The target is a Prevotella transposase/invertase of the TIGR01784 family.

Target sequence: MKIDGLSPMERMAYEQNLYAYRDIKNGLDSAWRIGFEEGFAKGFAKGFAKGFAEEEFKTKKRAARMMKAKGFDVSVISEITGLSEDQIVKL

Starting minibinder sequence: MTPDEARKIAILEKLEEIMGSLRDVQAEEKREAKTETTRAGFQMIANQAIYNRFNALYNRTVRELA

Structure prediction before any mutation:
Amino acid sequence: MKIDGLSPMERMAYEQNLYAYRDIKNGLDSAWRIGFEEGFAKGFAKGFAKGFAEEEFKTKKRAARMMKAKGFDVSVISEITGLSEDQIVKL
Amino acid sequence: MTPDEARKIAILEKLEEIMGSLRDVQAEEKREAKTETTRAGFQMIANQAIYNRFNALYNRTVRELA
Repeated sequence: MKIDGLSPMERMAYEQNLYAYRDIKNGLDSAWRIGFEEGFAKGFAKGFAKGFAEEEFKTKKRAARMMKAKGFDVSVISEITGLSEDQIVKL
Repeated sequence: MTPDEARKIAILEKLEEIMGSLRDVQAEEKREAKTETTRAGFQMIANQAIYNRFNALYNRTVRELA
């Protein structure tokens, strides 16, 4: 994941999540912390990935609708957004 | 100006309008991030990624006019 392309607000949001994770980890004893770290990392990563996928899909659809309104070819819309042509046609 | 150049200029104008709209969306997401940090962070990352793809197409089209 490239952090360097994030705006200051994006970096702050990313860092706040990192700090919350770090604080939880630092408050546990070593044996429980190892088990908690593995469970938390898996659960957080899964929730983070799902949440990001949901917002990414919404963002792609919004961009595709803007391109449709401007008359771009479906193939170009698919290239830019990553949506399938079938998904674009249904919008 | 050739017909092909006119077509590319029209494409650039459409891209500028879309990119402007995406900047407006980014500004709104920044305001939301003050109260909804995780979801707004996802929105901002996704919006920047798609903006970058529009910017790449814009720059490619400009190079084709040169």

All structures and binding effects described here are computed predictions, not experimental measurements.

Basically, Thr37Tyr pushes predicted binding downward from the starting design, our first incumbent. Thr37, on the binder's second helix, only grazes the target's Ala13 and Gln16. With tyrosine there, the binder cannot be placed reliably on the target. The ring may be too bulky, but that is only an inference, and threonine stays.

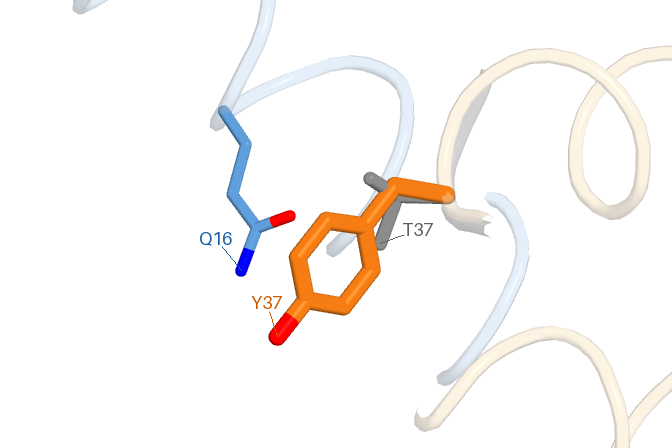
Thr37Tyr near target Gln16, overlaid on the incumbent's pose, with the old side chain gray, the new one orange and the target blue. Each close-up shows one of several predicted models, with close polar atoms joined by dashes; the text goes by what most predictions agree on, which may be fewer bonds.

For the Ile18Trp/Phe54Leu variant, we'd expect binding to be far weaker than the incumbent's. Ile18, on the binder's first helix, rests against target Met66, Met67 and Lys70, while Phe54, on the second, meets target Ala63, Met67 and Ile80. The variant has no dependable bound arrangement. Tryptophan might overcrowd this largely nonpolar patch, but the two effects cannot be separated, and both mutations are dropped.

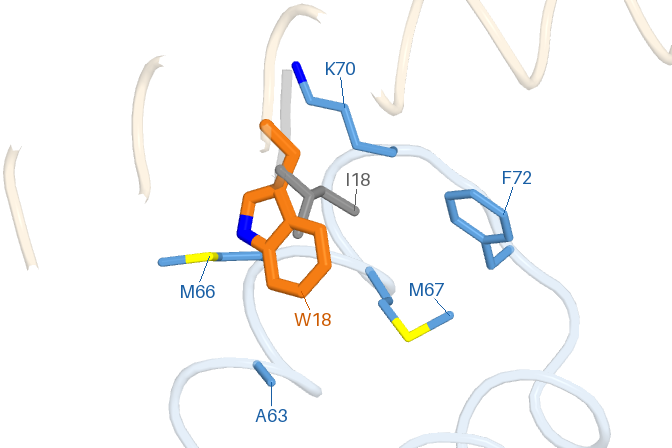
Ile18Trp overlaid near target Ala63, Met66, Met67, Lys70 and Phe72.

The Gln43Tyr/Asn47Ala variant is predicted to bind the target much worse. On the binder's second helix, Gln43 hydrogen-bonds to target Glu55, and Asn47 brushes target Thr59 and Arg62. Tyrosine may be unable to reproduce the flexible amide's hydrogen bond, though the variant's placement is too uncertain to tell. The starting design remains the incumbent.

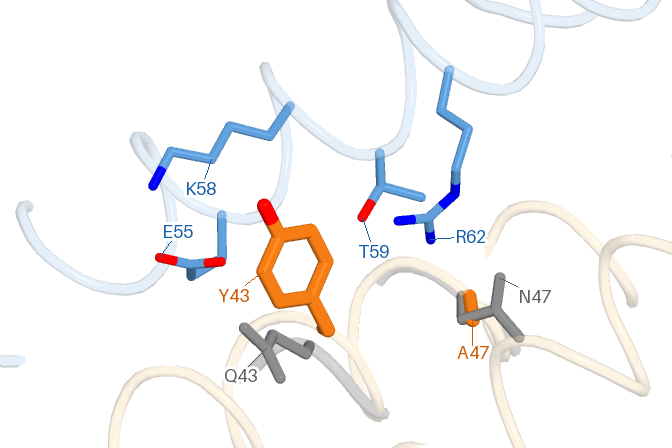
Gln43Tyr/Asn47Ala overlaid near target Glu55, Lys58, Thr59 and Arg62.

If Glu29Leu were made, binding would probably be improved. Glu29, on the binder's first helix, forms a salt bridge with target Arg62, whereas leucine finds no lasting partner. Binder Ile50 also loses touch with target Thr59 and Ile80, so the contacts do not explain the gain. This design becomes the incumbent.

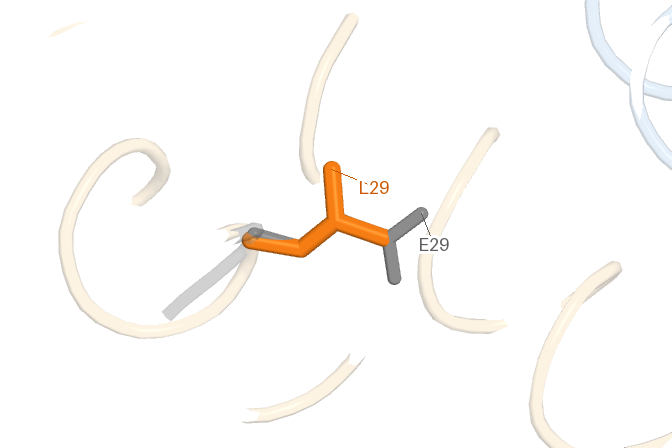
Glu29Leu, with the earlier binder overlaid on the new pose and no target residue near enough to draw.

Met44Leu/Ala46Tyr probably impairs binding severely. On the incumbent's second helix, Met44 has no consistent contact, but Ala46 sits against target Glu56 and Thr59. No trustworthy complex emerges for the variant. A site that suits a methyl group plausibly lacks room for a ring, although Ala46Tyr is not tested alone. Neither mutation is kept.

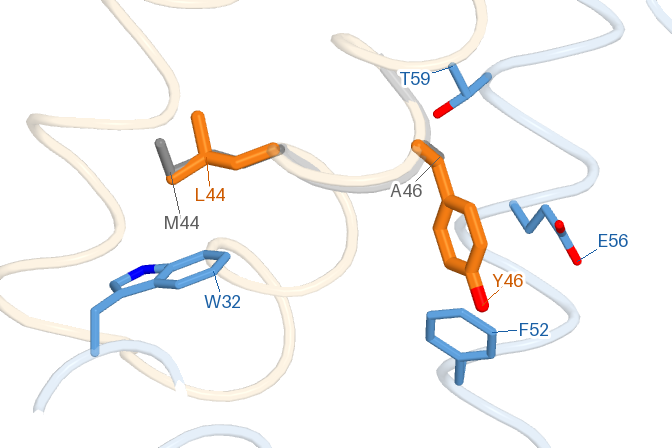
Met44Leu/Ala46Tyr overlaid near target Trp32, Phe52, Glu56 and Thr59.

The Ile11Met/Leu15Phe variant's affinity is estimated to be far lower than the incumbent's. Both positions on the binder's first helix face target Phe72, which Leu15 leans on and Ile11 just reaches. The variant's position on the target is unresolved, so crowding around that ring is only a possible cause. The incumbent stands.

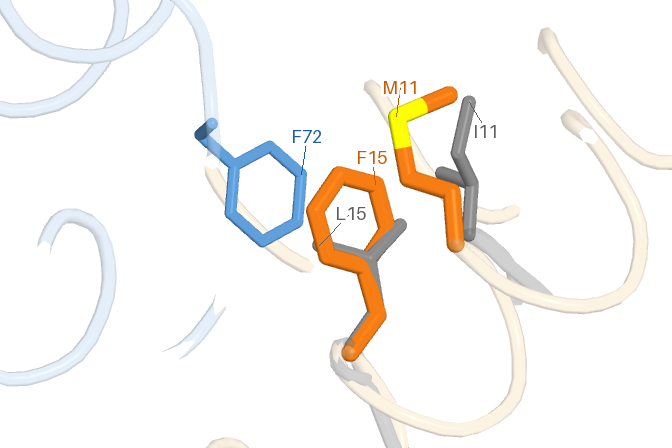
Ile11Met/Leu15Phe overlaid near target Phe72.

Basically, Glu17Ser/Phe42Met pushes modelled binding upward. On the binder's first helix, Ser17 replaces a salt bridge to target Lys70 with a hydrogen bond. On the second, Met42 keeps phenylalanine's contacts with target Gly51, Phe52 and Glu55 and adds Phe48, perhaps because a flexible chain settles more easily among aromatic rings. Binder Ile50 also picks up target Ala63 and Ile80. Either mutation could be responsible, and both carry forward.

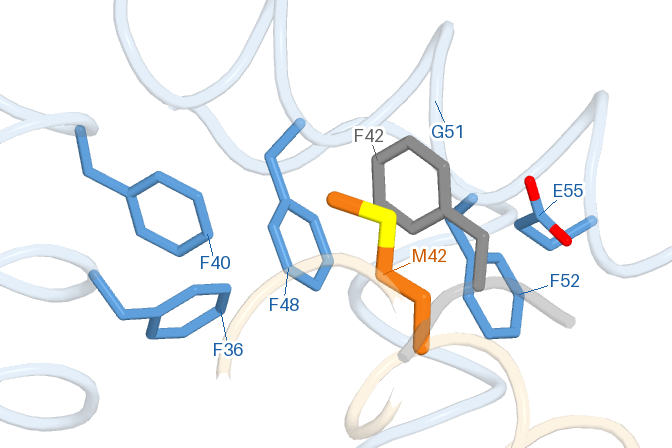
Phe42Met with target Phe48, Gly51, Phe52 and Glu55 among the surrounding residues.

For the Thr37Pro variant, we'd expect weaker binding than the incumbent's. Binder Thr37 now lies against target Trp32, and proline holds no stable contact in its place. The binder shifts, and its Ile50 lets go of target Ala63 and Ile80. These losses may account for the decline in this setting, and the incumbent is unchanged.

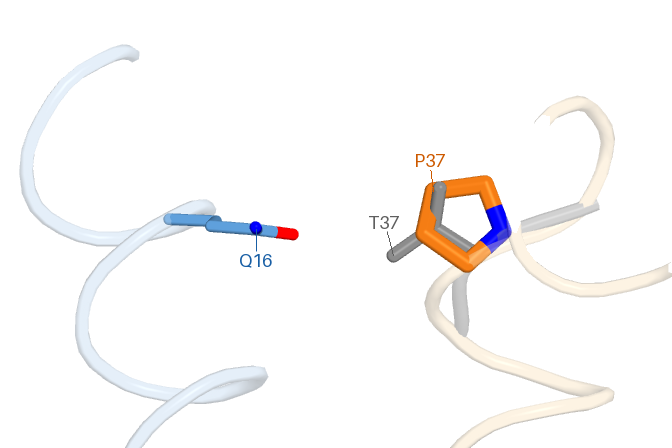
Thr37Pro near target Gln16, with the earlier binder overlaid on the new pose.

The Phe54Ala variant is predicted to bind the target better. Phenylalanine spans target Ala63, Met67 and Ile80, while alanine reaches only Ile80, and the binder repositions. Its Lys14 moves a hydrogen bond from the backbone of target Lys70 to that of Gly71, its Ser17 nestles against target Lys70, and its Val25 takes over from Leu22 against target Met66. Removing the ring may let the helices seat more comfortably. Ala54 joins the incumbent.

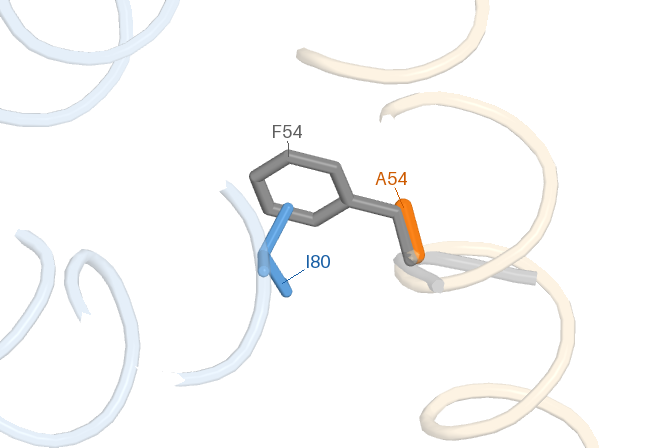
Phe54Ala near target Ile80, with the earlier binder overlaid on the new pose.

If Ile11Leu/Thr37Pro were made, binding would probably be improved. Binder Leu11 meets target Phe72, where isoleucine had no persistent contact, and binder position 37 skims target Met9 both before and after. The new nonpolar contact is a tempting explanation, but the binder has shifted since proline was tried alone, so proline's effect may differ here. Both mutations are kept.

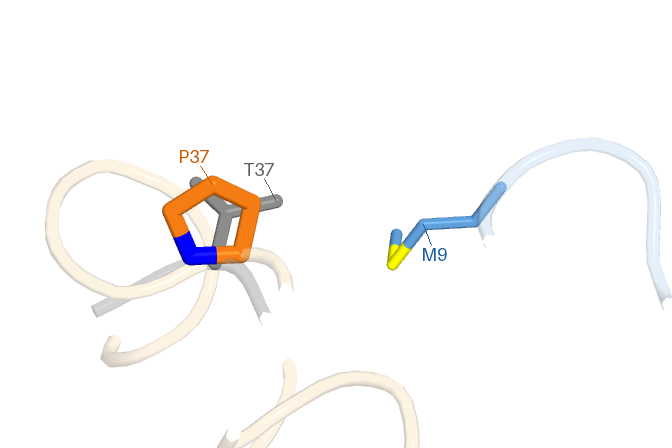
Thr37Pro beside target Met9.

Leu15Trp/Ala46Asn probably impairs binding greatly. Binder Trp15 extends beyond target Phe72 to Val76 and Ile80, and binder Asn46 adds target Phe52 to Glu56 and Thr59. The binder's Lys14 and Leu22 gain contacts too, but its Leu11 loses target Phe72. Touching more need not mean fitting better: tryptophan may displace a neighbor, or asparagine may bury an amide without a hydrogen-bond partner. The incumbent stays.

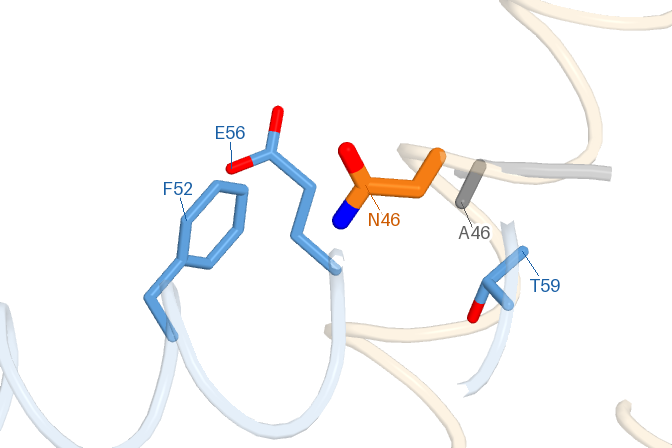
Ala46Asn beside target Phe52, Glu56 and Thr59.

The Leu29Trp/Ile50Met variant's affinity is estimated to be much lower than the incumbent's. Binder position 29 hardly reaches target Arg62 either way, while Met50 keeps target Thr59, Lys60 and Ala63 and adds Ile80 and Thr81. New salt bridges form elsewhere, but binder Val25 leaves target Met66, and binder Gln43 loses its hydrogen bond to target Arg62. This mixed exchange does not readily explain so large a drop. Both mutations are discarded.

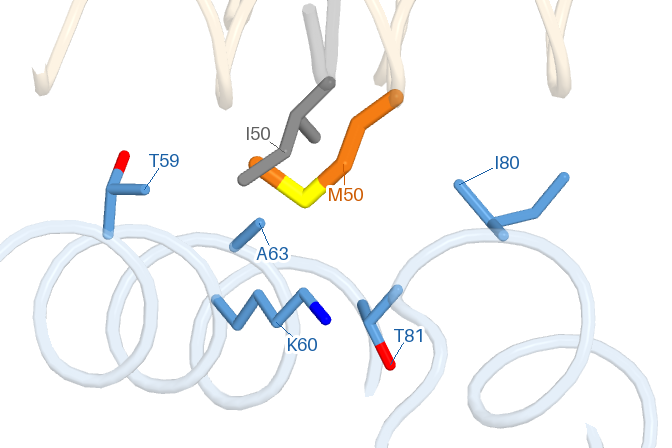
Ile50Met beside target Thr59, Lys60, Ala63, Ile80 and Thr81.

Basically, Asn47Met pushes predicted binding neither up nor down. Methionine lies against target Thr59, which asparagine only grazes, and binder Glu28 gains a salt bridge to target Arg62. Meanwhile, binder Gln43 loses its hydrogen bond to that arginine, and binder Ser21 parts from target Met66. The changes may roughly cancel, and the incumbent keeps Asn47.

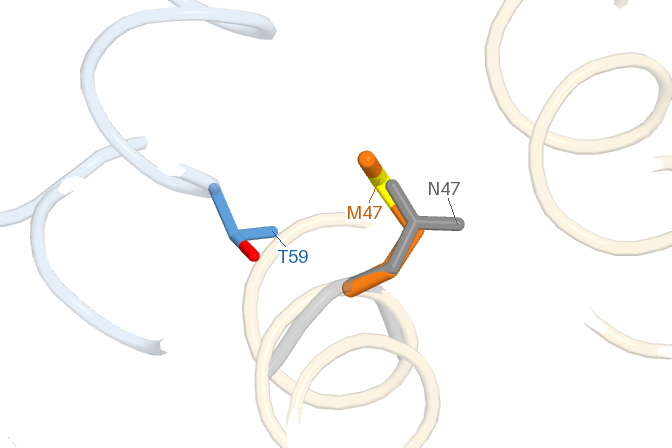
Asn47Met beside target Thr59.

For the Gln43Asp variant, we'd expect binding to be weaker than the incumbent's. Glutamine's neutral amide, both a donor and an acceptor, hydrogen-bonds to target Glu55 and Arg62. Aspartate loses those bonds and puts a negative charge beside that glutamate, so repulsion likely contributes. Binder Val25 also slips off target Met66. Glutamine stays.

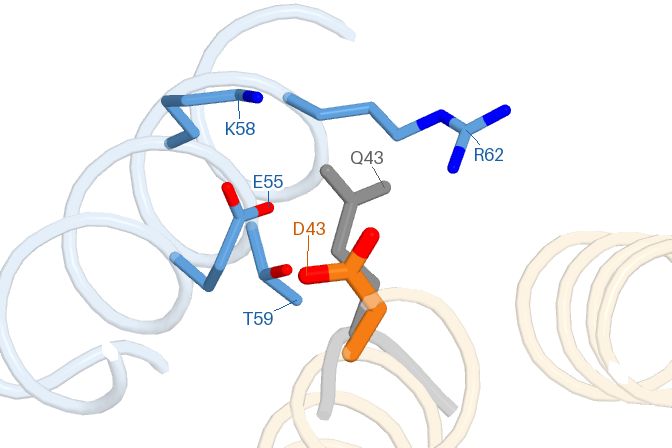
Gln43Asp beside target Glu55, Lys58, Thr59 and Arg62.

The Asn55Asp/Thr61Val variant is predicted to bind about as well as the incumbent. Neither position, both on the binder's second helix, engages the target consistently before or after, which probably explains the indifference. The pair is not carried forward.

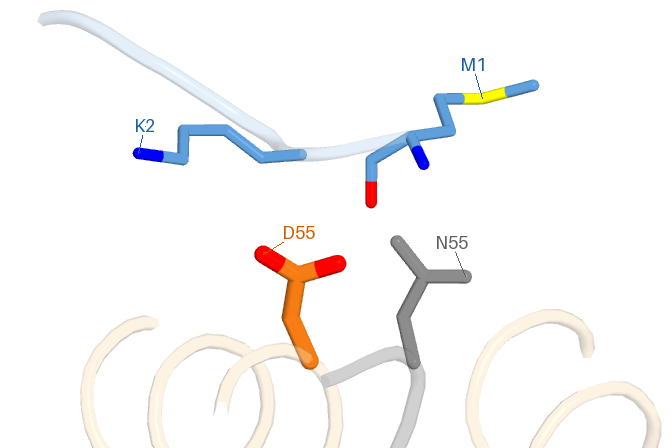
Asn55Asp with target Met1 and Lys2.

If Ala33Val/Leu57Phe were made, binding would probably be about unchanged. On the binder's first helix, Val33 gives up alanine's faint contact with target Met9. On the second, Phe57 keeps leucine's contact with target Ile80 and adds Val76 and Glu79. The ring appears to fit, but the pair offers no clear advantage and is not adopted.

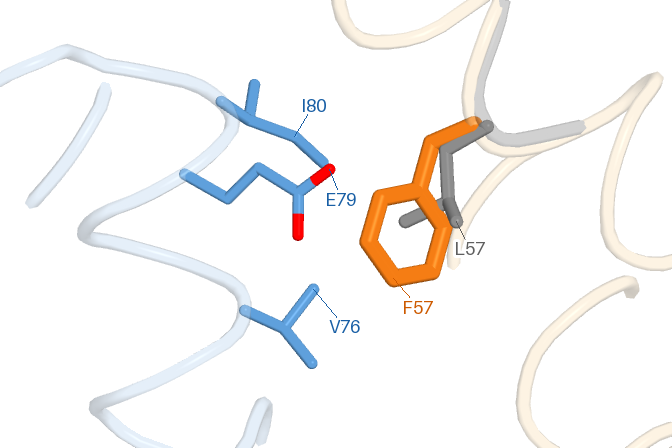
Leu57Phe beside target Val76, Glu79 and Ile80.

The best design overall carries Ile11Leu/Glu17Ser/Glu29Leu/Thr37Pro/Phe42Met/Phe54Ala. It is predicted to bind far better than the start, and its interface is modelled with confidence.

Final sequence: MTPDEARKIALLEKLESIMGSLRDVQAELKREAKTEPTRAGMQMIANQAIYNRANALYNRTVRELA

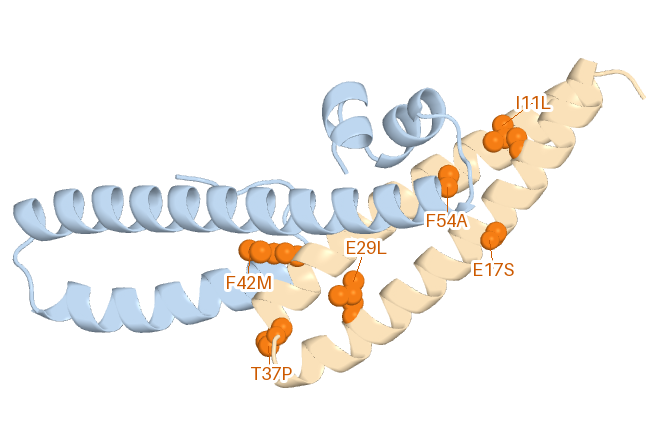
The whole final complex, with the target pale blue, the binder pale orange and the side chains that differ from the start as orange spheres.

Against this target, the predictions favor modestly sized nonpolar side chains along both binder helices. On the first, Leu11 and Leu15 cover target Phe72, Ile18 meets target Met66, Met67, Lys70 and Phe72, and Val25 rests on target Met66. On the second, flexible Met42 lies against target Phe48 and Phe52, with binder Ile45 sharing the latter, and Ile50 covers target Thr59, Lys60 and Ala63. Alanine is favored at binder positions 46 and 54, the latter joining Leu57 against target Ile80. Leucine is preferred to glutamate at binder position 29, for reasons the contacts leave open.

The favored polar contacts surround this core. Binder Gln43 links target Glu55 and Arg62, binder Ser17 hydrogen-bonds to target Lys70, and binder Arg60 pairs with target Glu79. The binder's Lys14 and Arg53 donate hydrogen bonds to the target's backbone.

The predictions argue against a negative charge at binder position 43 and tyrosine at 37. They also suggest avoiding aromatic rings at 15, 18, 29 and 43, larger residues at 46 and methionine at 50, although each of these warnings rests on paired mutations. Overall, they favor a side chain that fits its site over one that simply touches more of the target.